A nanobody against a sigma-70 region 4 protein

The starting design is a 120-residue nanobody, modelled with all three of its CDR loops and part of its framework against an RNA polymerase sigma-70 region 4 domain-containing protein from Flavobacteriales. Every structure and binding verdict here is computed, with no experiment behind it.

Target: MKEKLIMDAVDVHAVTHYSIGHCRRILRKIKSLKSKLKHQKVTVEEVSEYLGISSEQIRNVLQKTG

Starting design: QVQLQESGGGLVQPGGSLRLSCAASGFTLDDYPMSWVRQAPGEGREWVSSILPHGDITYYADSVKGRFTIARDNVKNTLYLLMDSLKSDDTAVYYCARTSYSGGGVSKSWGQGTQVTVSS

Predicted structure:
């Protein structure tokens, strides 16, 4: 089974139940805090750090449907 | 000034229950992701549970799921961890943590911790 490495707004929504717009703002904030360029992607680990939720738990939530 | 103060720990028998409290000052709990983290003797810190701002979305480590409940009281600005069905493996110092964001990145603020000891 392949581990999820990168998260988009739909993935953040699945974990948080926040609106997609809010999830996009979270991803933009993470990129800003990490000094990422717009094309660079956000990792599960970076979302984990931002939300204070373990990477394992994030992956568990995302994996439950696949 | 940001301060977190944990309390409510103690000595209990296996199967017992405790309620931990984390009084916060200098910030509003509901504006930040809040977590409980524990550290057993000779071990690193282990994430236990988190609660997200602006809602009741909660997360638990598999080792405590179904036994522990994280809760937030925004009026008292206090975070709680309700622990039921305690086991010897739950023996640790429990810390309340706030995740914060600054121009330099993501950081955590910690309290002093409260000792939970589960022994026969």
């Amino acid at each position: 089974m392949k581990e999820k490495l990168i998260m988009d707004a739909v993935d953040v929504h699945a974990v948080t139940h926040y609106s997609i717009g809010h999830c996009r703002r979270i991803l933009r904030k993470i990129k800003s805090l990490k000094s990422k360029l717009k094309h660079q992607k956000v990792t599960v680990e970076e979302v984990s750090e931002y939300l204070g939720i373990s990477s394992e738990q994030i992956r568990n939530v995302l994996q439950k449907t696949g | 000034q940001v301060q977190l103060q944990e309390s409510g720990g103690g000595l209990v028998q296996p199967g017992g229950s405790l309620r931990l409290s984390c009084a916060a000052s200098g910030f509003t709990l509901d504006d930040y992701p809040m977590s409980w983290v524990r550290q057993a003797p000779g071990e690193g810190r282990e994430w236990v549970s988190s609660i997200l701002p602006h809602g009741d979305i909660t997360y638990y480590a598999d080792s405590v799921k179904g036994r522990f409940t994280i809760a937030r009281d925004n009026v008292k600005n206090t975070l709680y961890l309700l622990m039921d069905s305690l086991k010897s493996d739950d023996t640790a110092v429990y810390y309340c943590a706030r995740t914060s964001y600054s121009g330099g990145g993501v950081s955590k603020s910690w309290g002093q911790g409260t000792q939970v000891t589960v022994s026969s």

Numbering runs sequentially along each chain, without an antibody scheme. The binder's S35, W47 and S50 all hydrogen-bond to the backbone of G52, in a target loop. CDR2 lies along target V15 to Y18, while CDR3 meets the target's helical L33, E49 and Y50. Each round makes one or two swaps in the parent, the best design so far.

Q: With Y59T and V106H, is the nanobody predicted to bind more tightly or more loosely than the parent?

A: More loosely. In CDR2, Y59 hydrogen-bonds to the backbone of target V15 and rests against V15, I53 and Q57. In CDR3, V106 touches target E49. Threonine probably lacks tyrosine's reach, but the variant has no reliable pose, and the two effects cannot be separated.

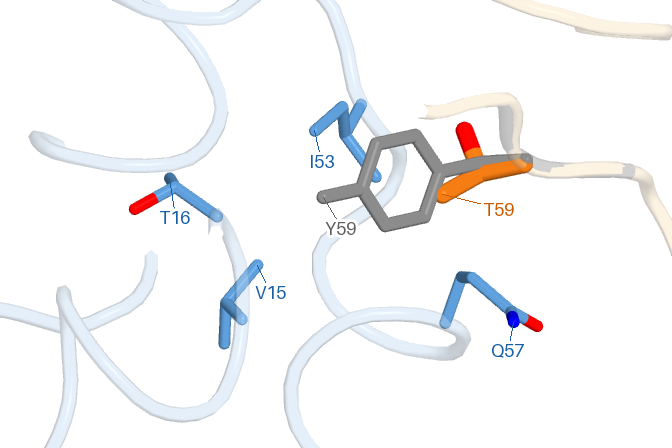
Y59T on the parent's pose near target V15, I53 and Q57, with the old side chain gray, the new orange and target residues blue. In every panel, a dashed line is a polar contact in that particular model; the text follows the consensus of the predictions, so the two can differ.

Q: How does Y59S alone compare with the parent in predicted affinity?

A: It falls short. Serine keeps a hydroxyl but loses the ring that carries it out to target V15. The complex becomes uncertain, suggesting that this position needs length and packing surface.

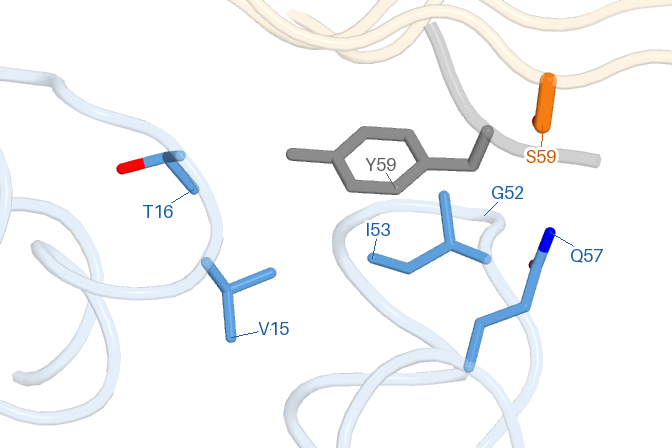
Y59S beside target V15, I53 and Q57.

Q: Are S50I and V106K harmful or helpful to the modelled complex?

A: Harmful. Isoleucine removes the CDR2 hydroxyl facing target G52 and adds branched bulk. Lysine could in principle pair with target E49, but no dependable structure emerges to support that.

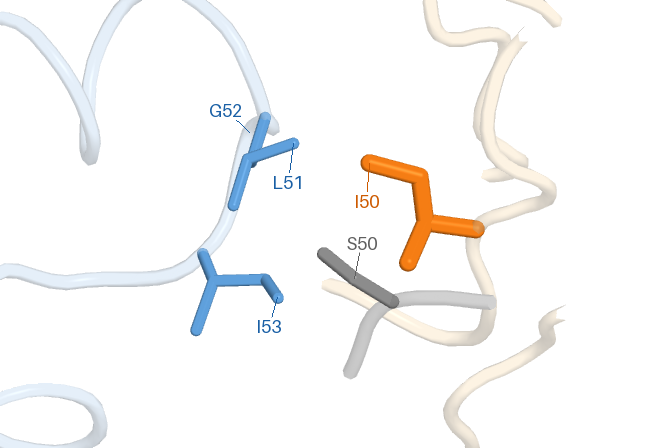
S50I beside target L51, G52 and I53.

Q: Suppose P53N and Y101V are present. Do we expect a poorer binder?

A: Yes, a poorer one is predicted. The backbone of binder P53 hydrogen-bonds to target Y18, and proline may hold that stretch in shape. Binder Y101 lies against target L33 and Y50 and bonds to the latter's backbone, which valine's side chain cannot do. Either swap could explain the unsettled pose.

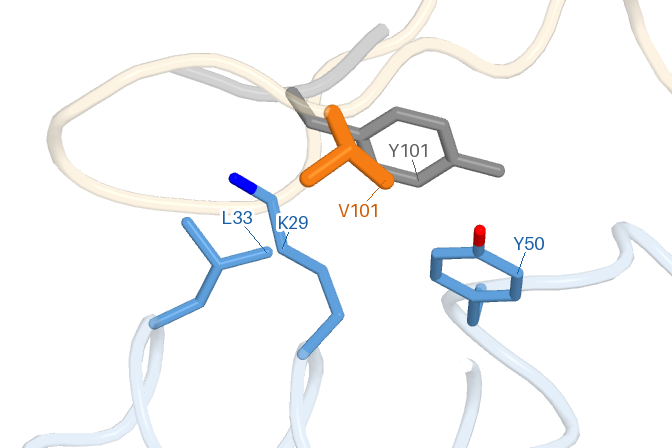
Y101V beside target K29, L33 and Y50.

Q: Do S35L and S50W enhance predicted binding?

A: No, they reduce it. Both binder serines, in CDR1 and CDR2, bond to the backbone of target G52. Their much larger replacements plausibly crowd this close approach, and the variant finds no convincing fit.

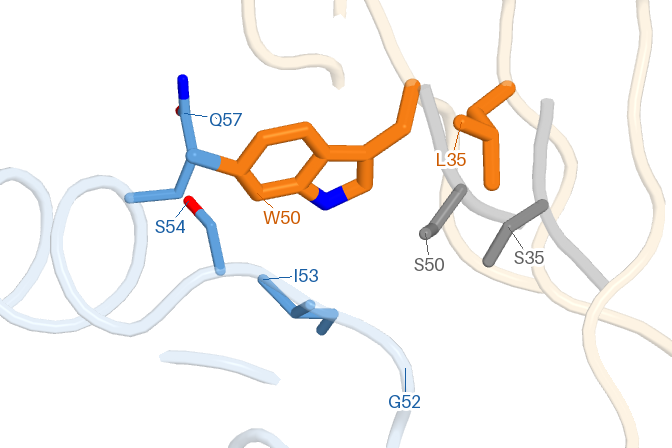
S35L and S50W near target G52, I53, S54 and Q57.

Q: Are S50N and V106T a gain or a loss for computed binding?

A: Seemingly a loss. Asparagine is polar but may not reproduce serine's geometry at target G52, while threonine puts a hydroxyl in place of a methyl beside target E49. With the pose in doubt, either remains a suspect.

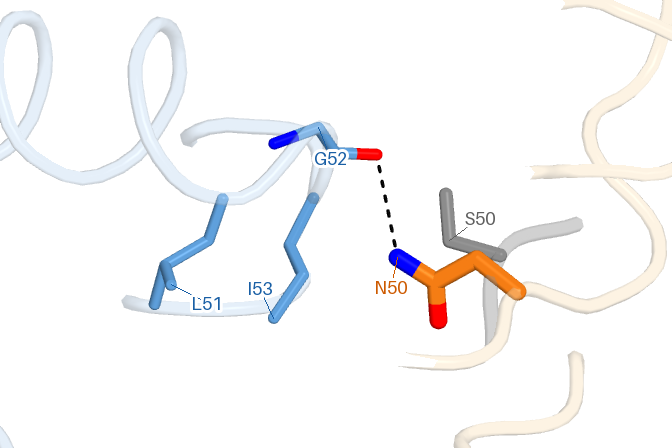
S50N beside target L51, G52 and I53.

Q: Is V106S alone predicted to tighten or loosen binding?

A: To loosen it. Serine offers less carbon surface than valine to the side chain of target E49, and the docking becomes unreliable. Even beside a charged residue, nonpolar packing appears to matter.

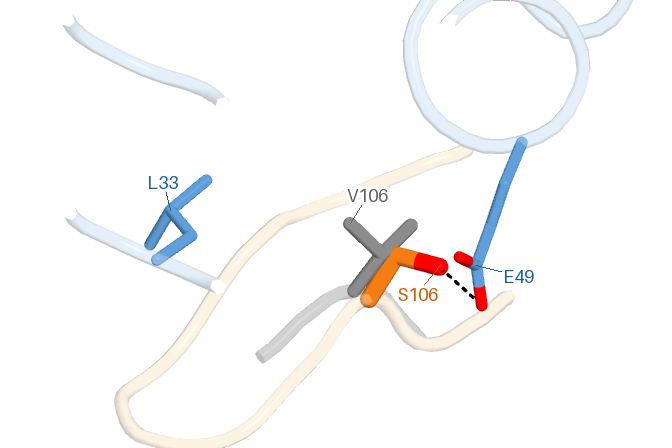
V106S near target L33 and E49.

Q: How does P33V compare with the parent in expected affinity?

A: It falls short. This CDR1 proline rests on target L51. Valine is similarly small and nonpolar, yet gives no clear binding arrangement, so proline's ring shape or backbone restraint may be what counts.

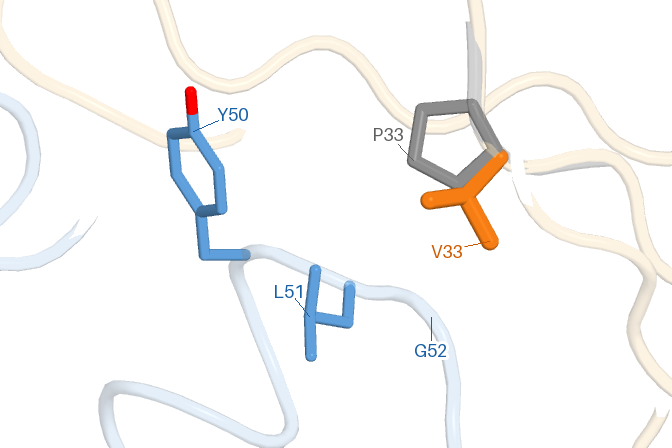
P33V on the parent's pose near target Y50, L51 and G52.

Q: Is H54F harmful or helpful to the modelled complex?

A: Helpful. In CDR2, H54 has no steady partner, whereas phenylalanine settles against target Y18 and H22, plausibly because its nonpolar ring suits their aromatic surfaces. Binder Y59 also gains contact with target V61, and binder D62 bonds to target Q57, although binder L52 leaves target Y18. This variant becomes the parent.

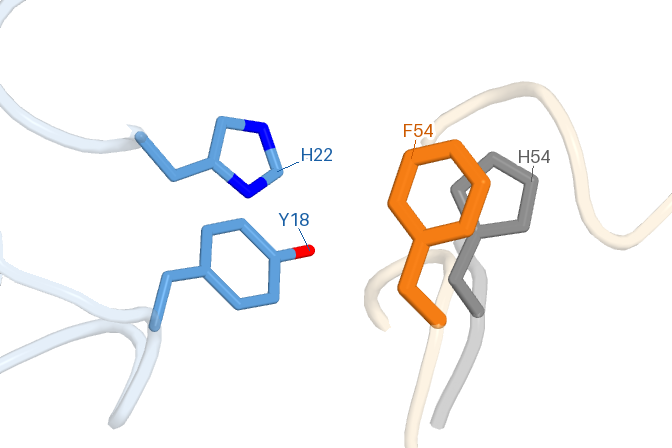
H54F beside target Y18 and H22.

Q: Suppose we add T99I and V106A. Is the predicted binder poorer?

A: Yes, far poorer. In the parent's CDR3, T99 only grazes target E49, Y50 and G52, while V106 leans on target E49 and Y50. Isoleucine may crowd one spot as alanine empties the other, though there is no trustworthy pose to check.

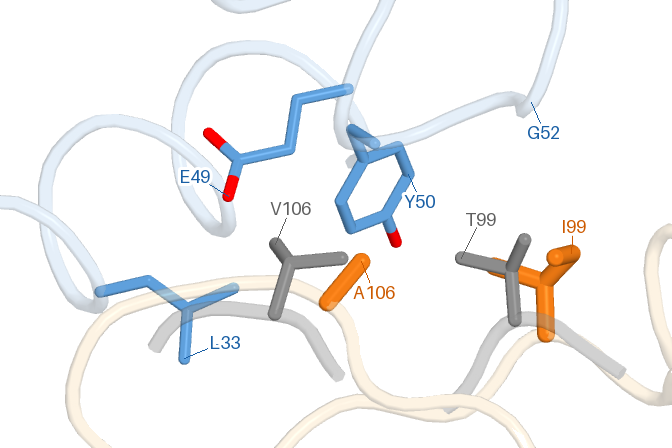
T99I and V106A near target L33, E49, Y50 and G52.

Q: Do L52M and Y101F enhance computed binding?

A: No, they reduce it sharply. Binder L52 fits among target T16, L51 and I53, where methionine would be more flexible. Phenylalanine keeps the ring of binder Y101 but has no hydroxyl for the backbone of target Y50. Both swaps look conservative, yet together they leave the complex unresolved.

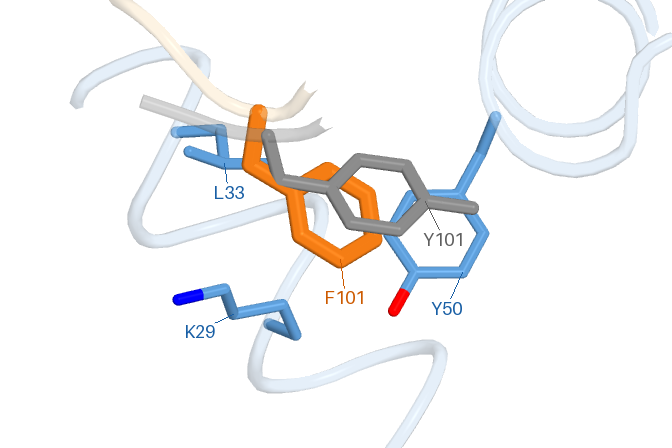
Y101F on the parent's pose near target K29, L33 and Y50.

Q: Are P53A and S107L a gain or a loss for predicted binding?

A: Seemingly a large loss. Alanine retains the backbone that bonds to target Y18, but may relax CDR2. In CDR3, S107 has no lasting target contact to lose. The variant cannot be placed reliably, and this pair does not tell us which swap matters.

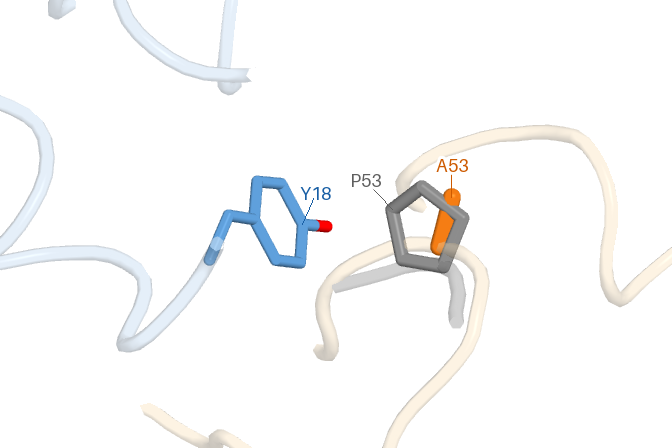
P53A on the parent's pose beside target Y18.

Q: With L29I and V106I, do we expect tighter or looser binding?

A: Far tighter, by prediction. Binder I106 keeps valine's contacts with target E49 and Y50 and also reaches target L33. Position 29, in CDR1, has no steady target contact before or after. Isoleucine's extra carbon filling a hydrophobic space at 106 is the likelier explanation, although neither swap is tested alone. Both join F54 in the new parent.

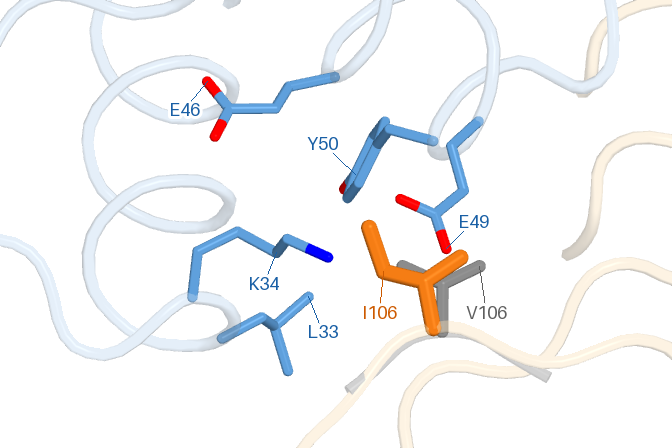
V106I among target L33, E49 and Y50.

Q: How does the variant with P33N and P53A compare in computed affinity?

A: It falls far short of the parent. Asparagine brings a polar amide to the hydrophobic target L51, and alanine replaces the proline facing target Y18. Losing a proline from each of two loops may also contribute to the ill-defined pose.

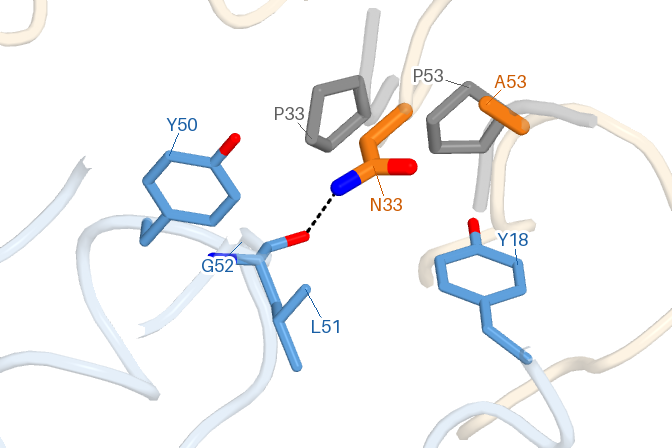
P33N and P53A near target Y18, Y50 and L51.

Q: Are L52F and I106L harmful or helpful to the predicted complex?

A: Very harmful. Phenylalanine may be too broad for the space among target T16, L51 and I53. Leucine matches isoleucine's size but branches differently, which could spoil the fit against target L33, E49 and Y50. No firm structure distinguishes these possibilities.

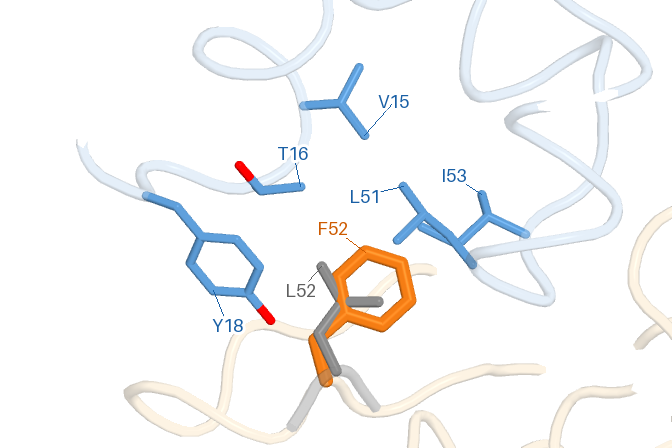
L52F on the parent's pose near target T16, Y18, L51 and I53.

Q: Suppose L52I and P53E are present. Is a poorer binder expected?

A: Yes, a much poorer one is predicted. Isoleucine moves the branch toward the backbone where binder L52 meets target T16, L51 and I53. Glutamate trades a rigid ring for a flexible, charged chain near target Y18. The docking is uncertain, perhaps because CDR2 loses its shape.

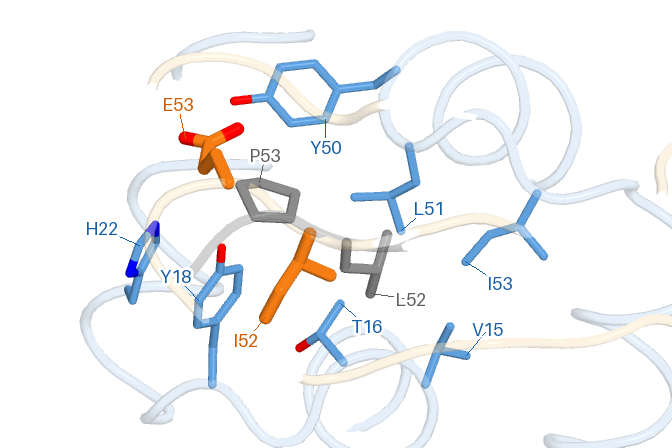
L52I and P53E near target T16, Y18, L51 and I53.

Q: Does S107L alone enhance modelled binding?

A: No, it greatly reduces it. Binder S107 has no steady target partner, so the contacts do not explain why a reliable pose disappears. An effect on CDR3 shape is possible. This also warns us against blaming P53A for the earlier loss it shares with S107L.

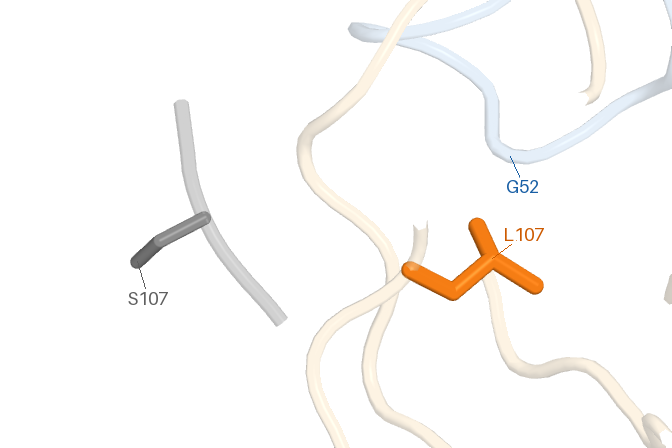
S107L on the parent's pose, with target G52.

Q: Are P33Y and Y101R a gain or a loss for expected binding?

A: Seemingly a heavy loss. Tyrosine is much bulkier than the proline against target L51, and arginine replaces an aromatic ring with a charged chain at target L33 and Y50. Either could disrupt packing, and no credible pose remains.

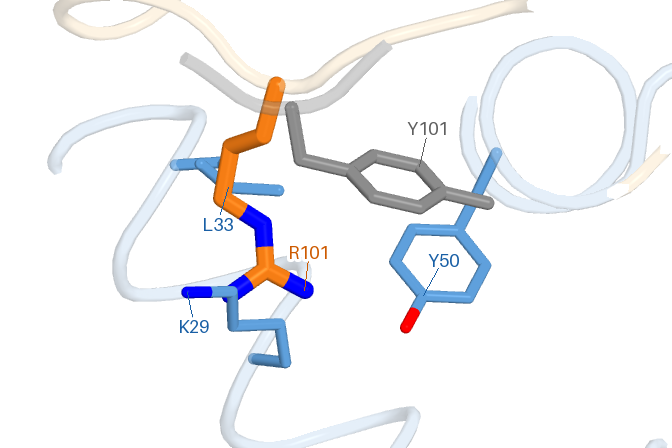
Y101R on the parent's pose near target K29, L33 and Y50.

Q: With F54H and Y59H, is predicted binding tighter or looser than the parent's?

A: Tighter. Restoring binder H54 gives up the contacts with target Y18 and H22. Binder H59 keeps the backbone bond to target V15 and the packing against V15 and I53, and exchanges contact with target V61 for packing and a hydrogen bond with Q57. Binder K65 also bonds to target Q57, and binder I57 reaches target T16. The compact polar ring at 59 plausibly drives the gain, though it is not tested alone. Both swaps are kept.

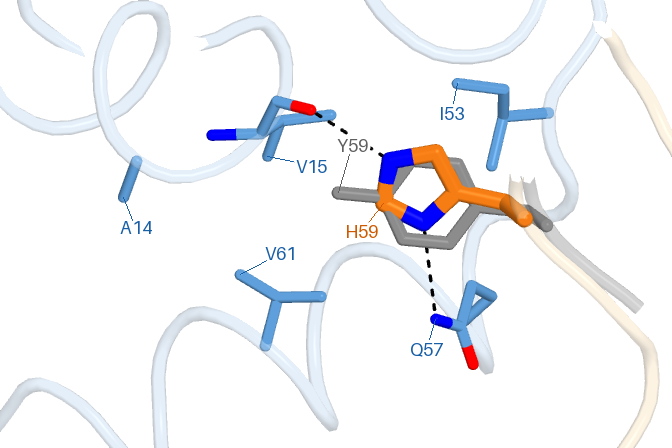
Y59H among target V15, I53, Q57 and V61.

This variant is the best overall, with a confidently modelled interface and far better predicted binding than the start. It carries L29I, Y59H and V106I, with position 54 back to its original histidine.

Final design: QVQLQESGGGLVQPGGSLRLSCAASGFTIDDYPMSWVRQAPGEGREWVSSILPHGDITHYADSVKGRFTIARDNVKNTLYLLMDSLKSDDTAVYYCARTSYSGGGISKSWGQGTQVTVSS

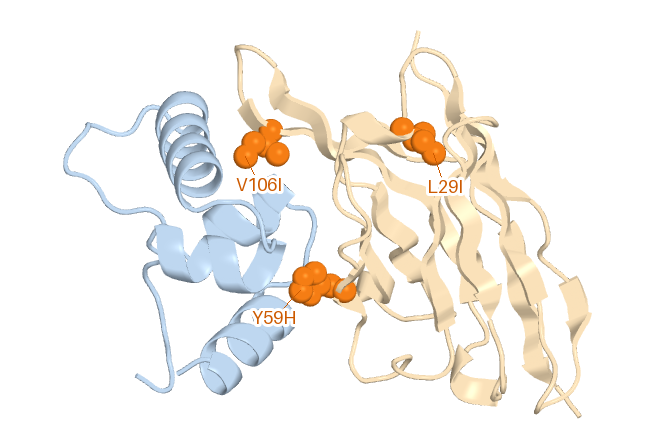
The final complex, with the target pale blue, the binder pale orange and side chains that differ from the start as orange spheres.

What does this target want from a binder? Around its G52 backbone, the predictions favor the binder's small S35 and S50, alongside framework W47, which is never varied. They favor keeping binder P33 and L52 against target L51, and binder P53 facing target Y18, though much of this evidence comes from paired swaps.

At binder position 59, they favor a hydrogen-bonding ring that reaches target V15, with histidine also bonding to target Q57. Over target L33 and Y50, they favor binder Y101, hydroxyl included, and a nonpolar, beta-branched isoleucine at 106. Phenylalanine at binder position 54 helps in one setting, but the best design does without it.

The predictions argue against adding bulk beside target G52, shortening binder side chains 59 or 106, and replacing the interface prolines. They also disfavor leucine at binder position 107, a reminder that a residue with no steady target contact is not necessarily free to change.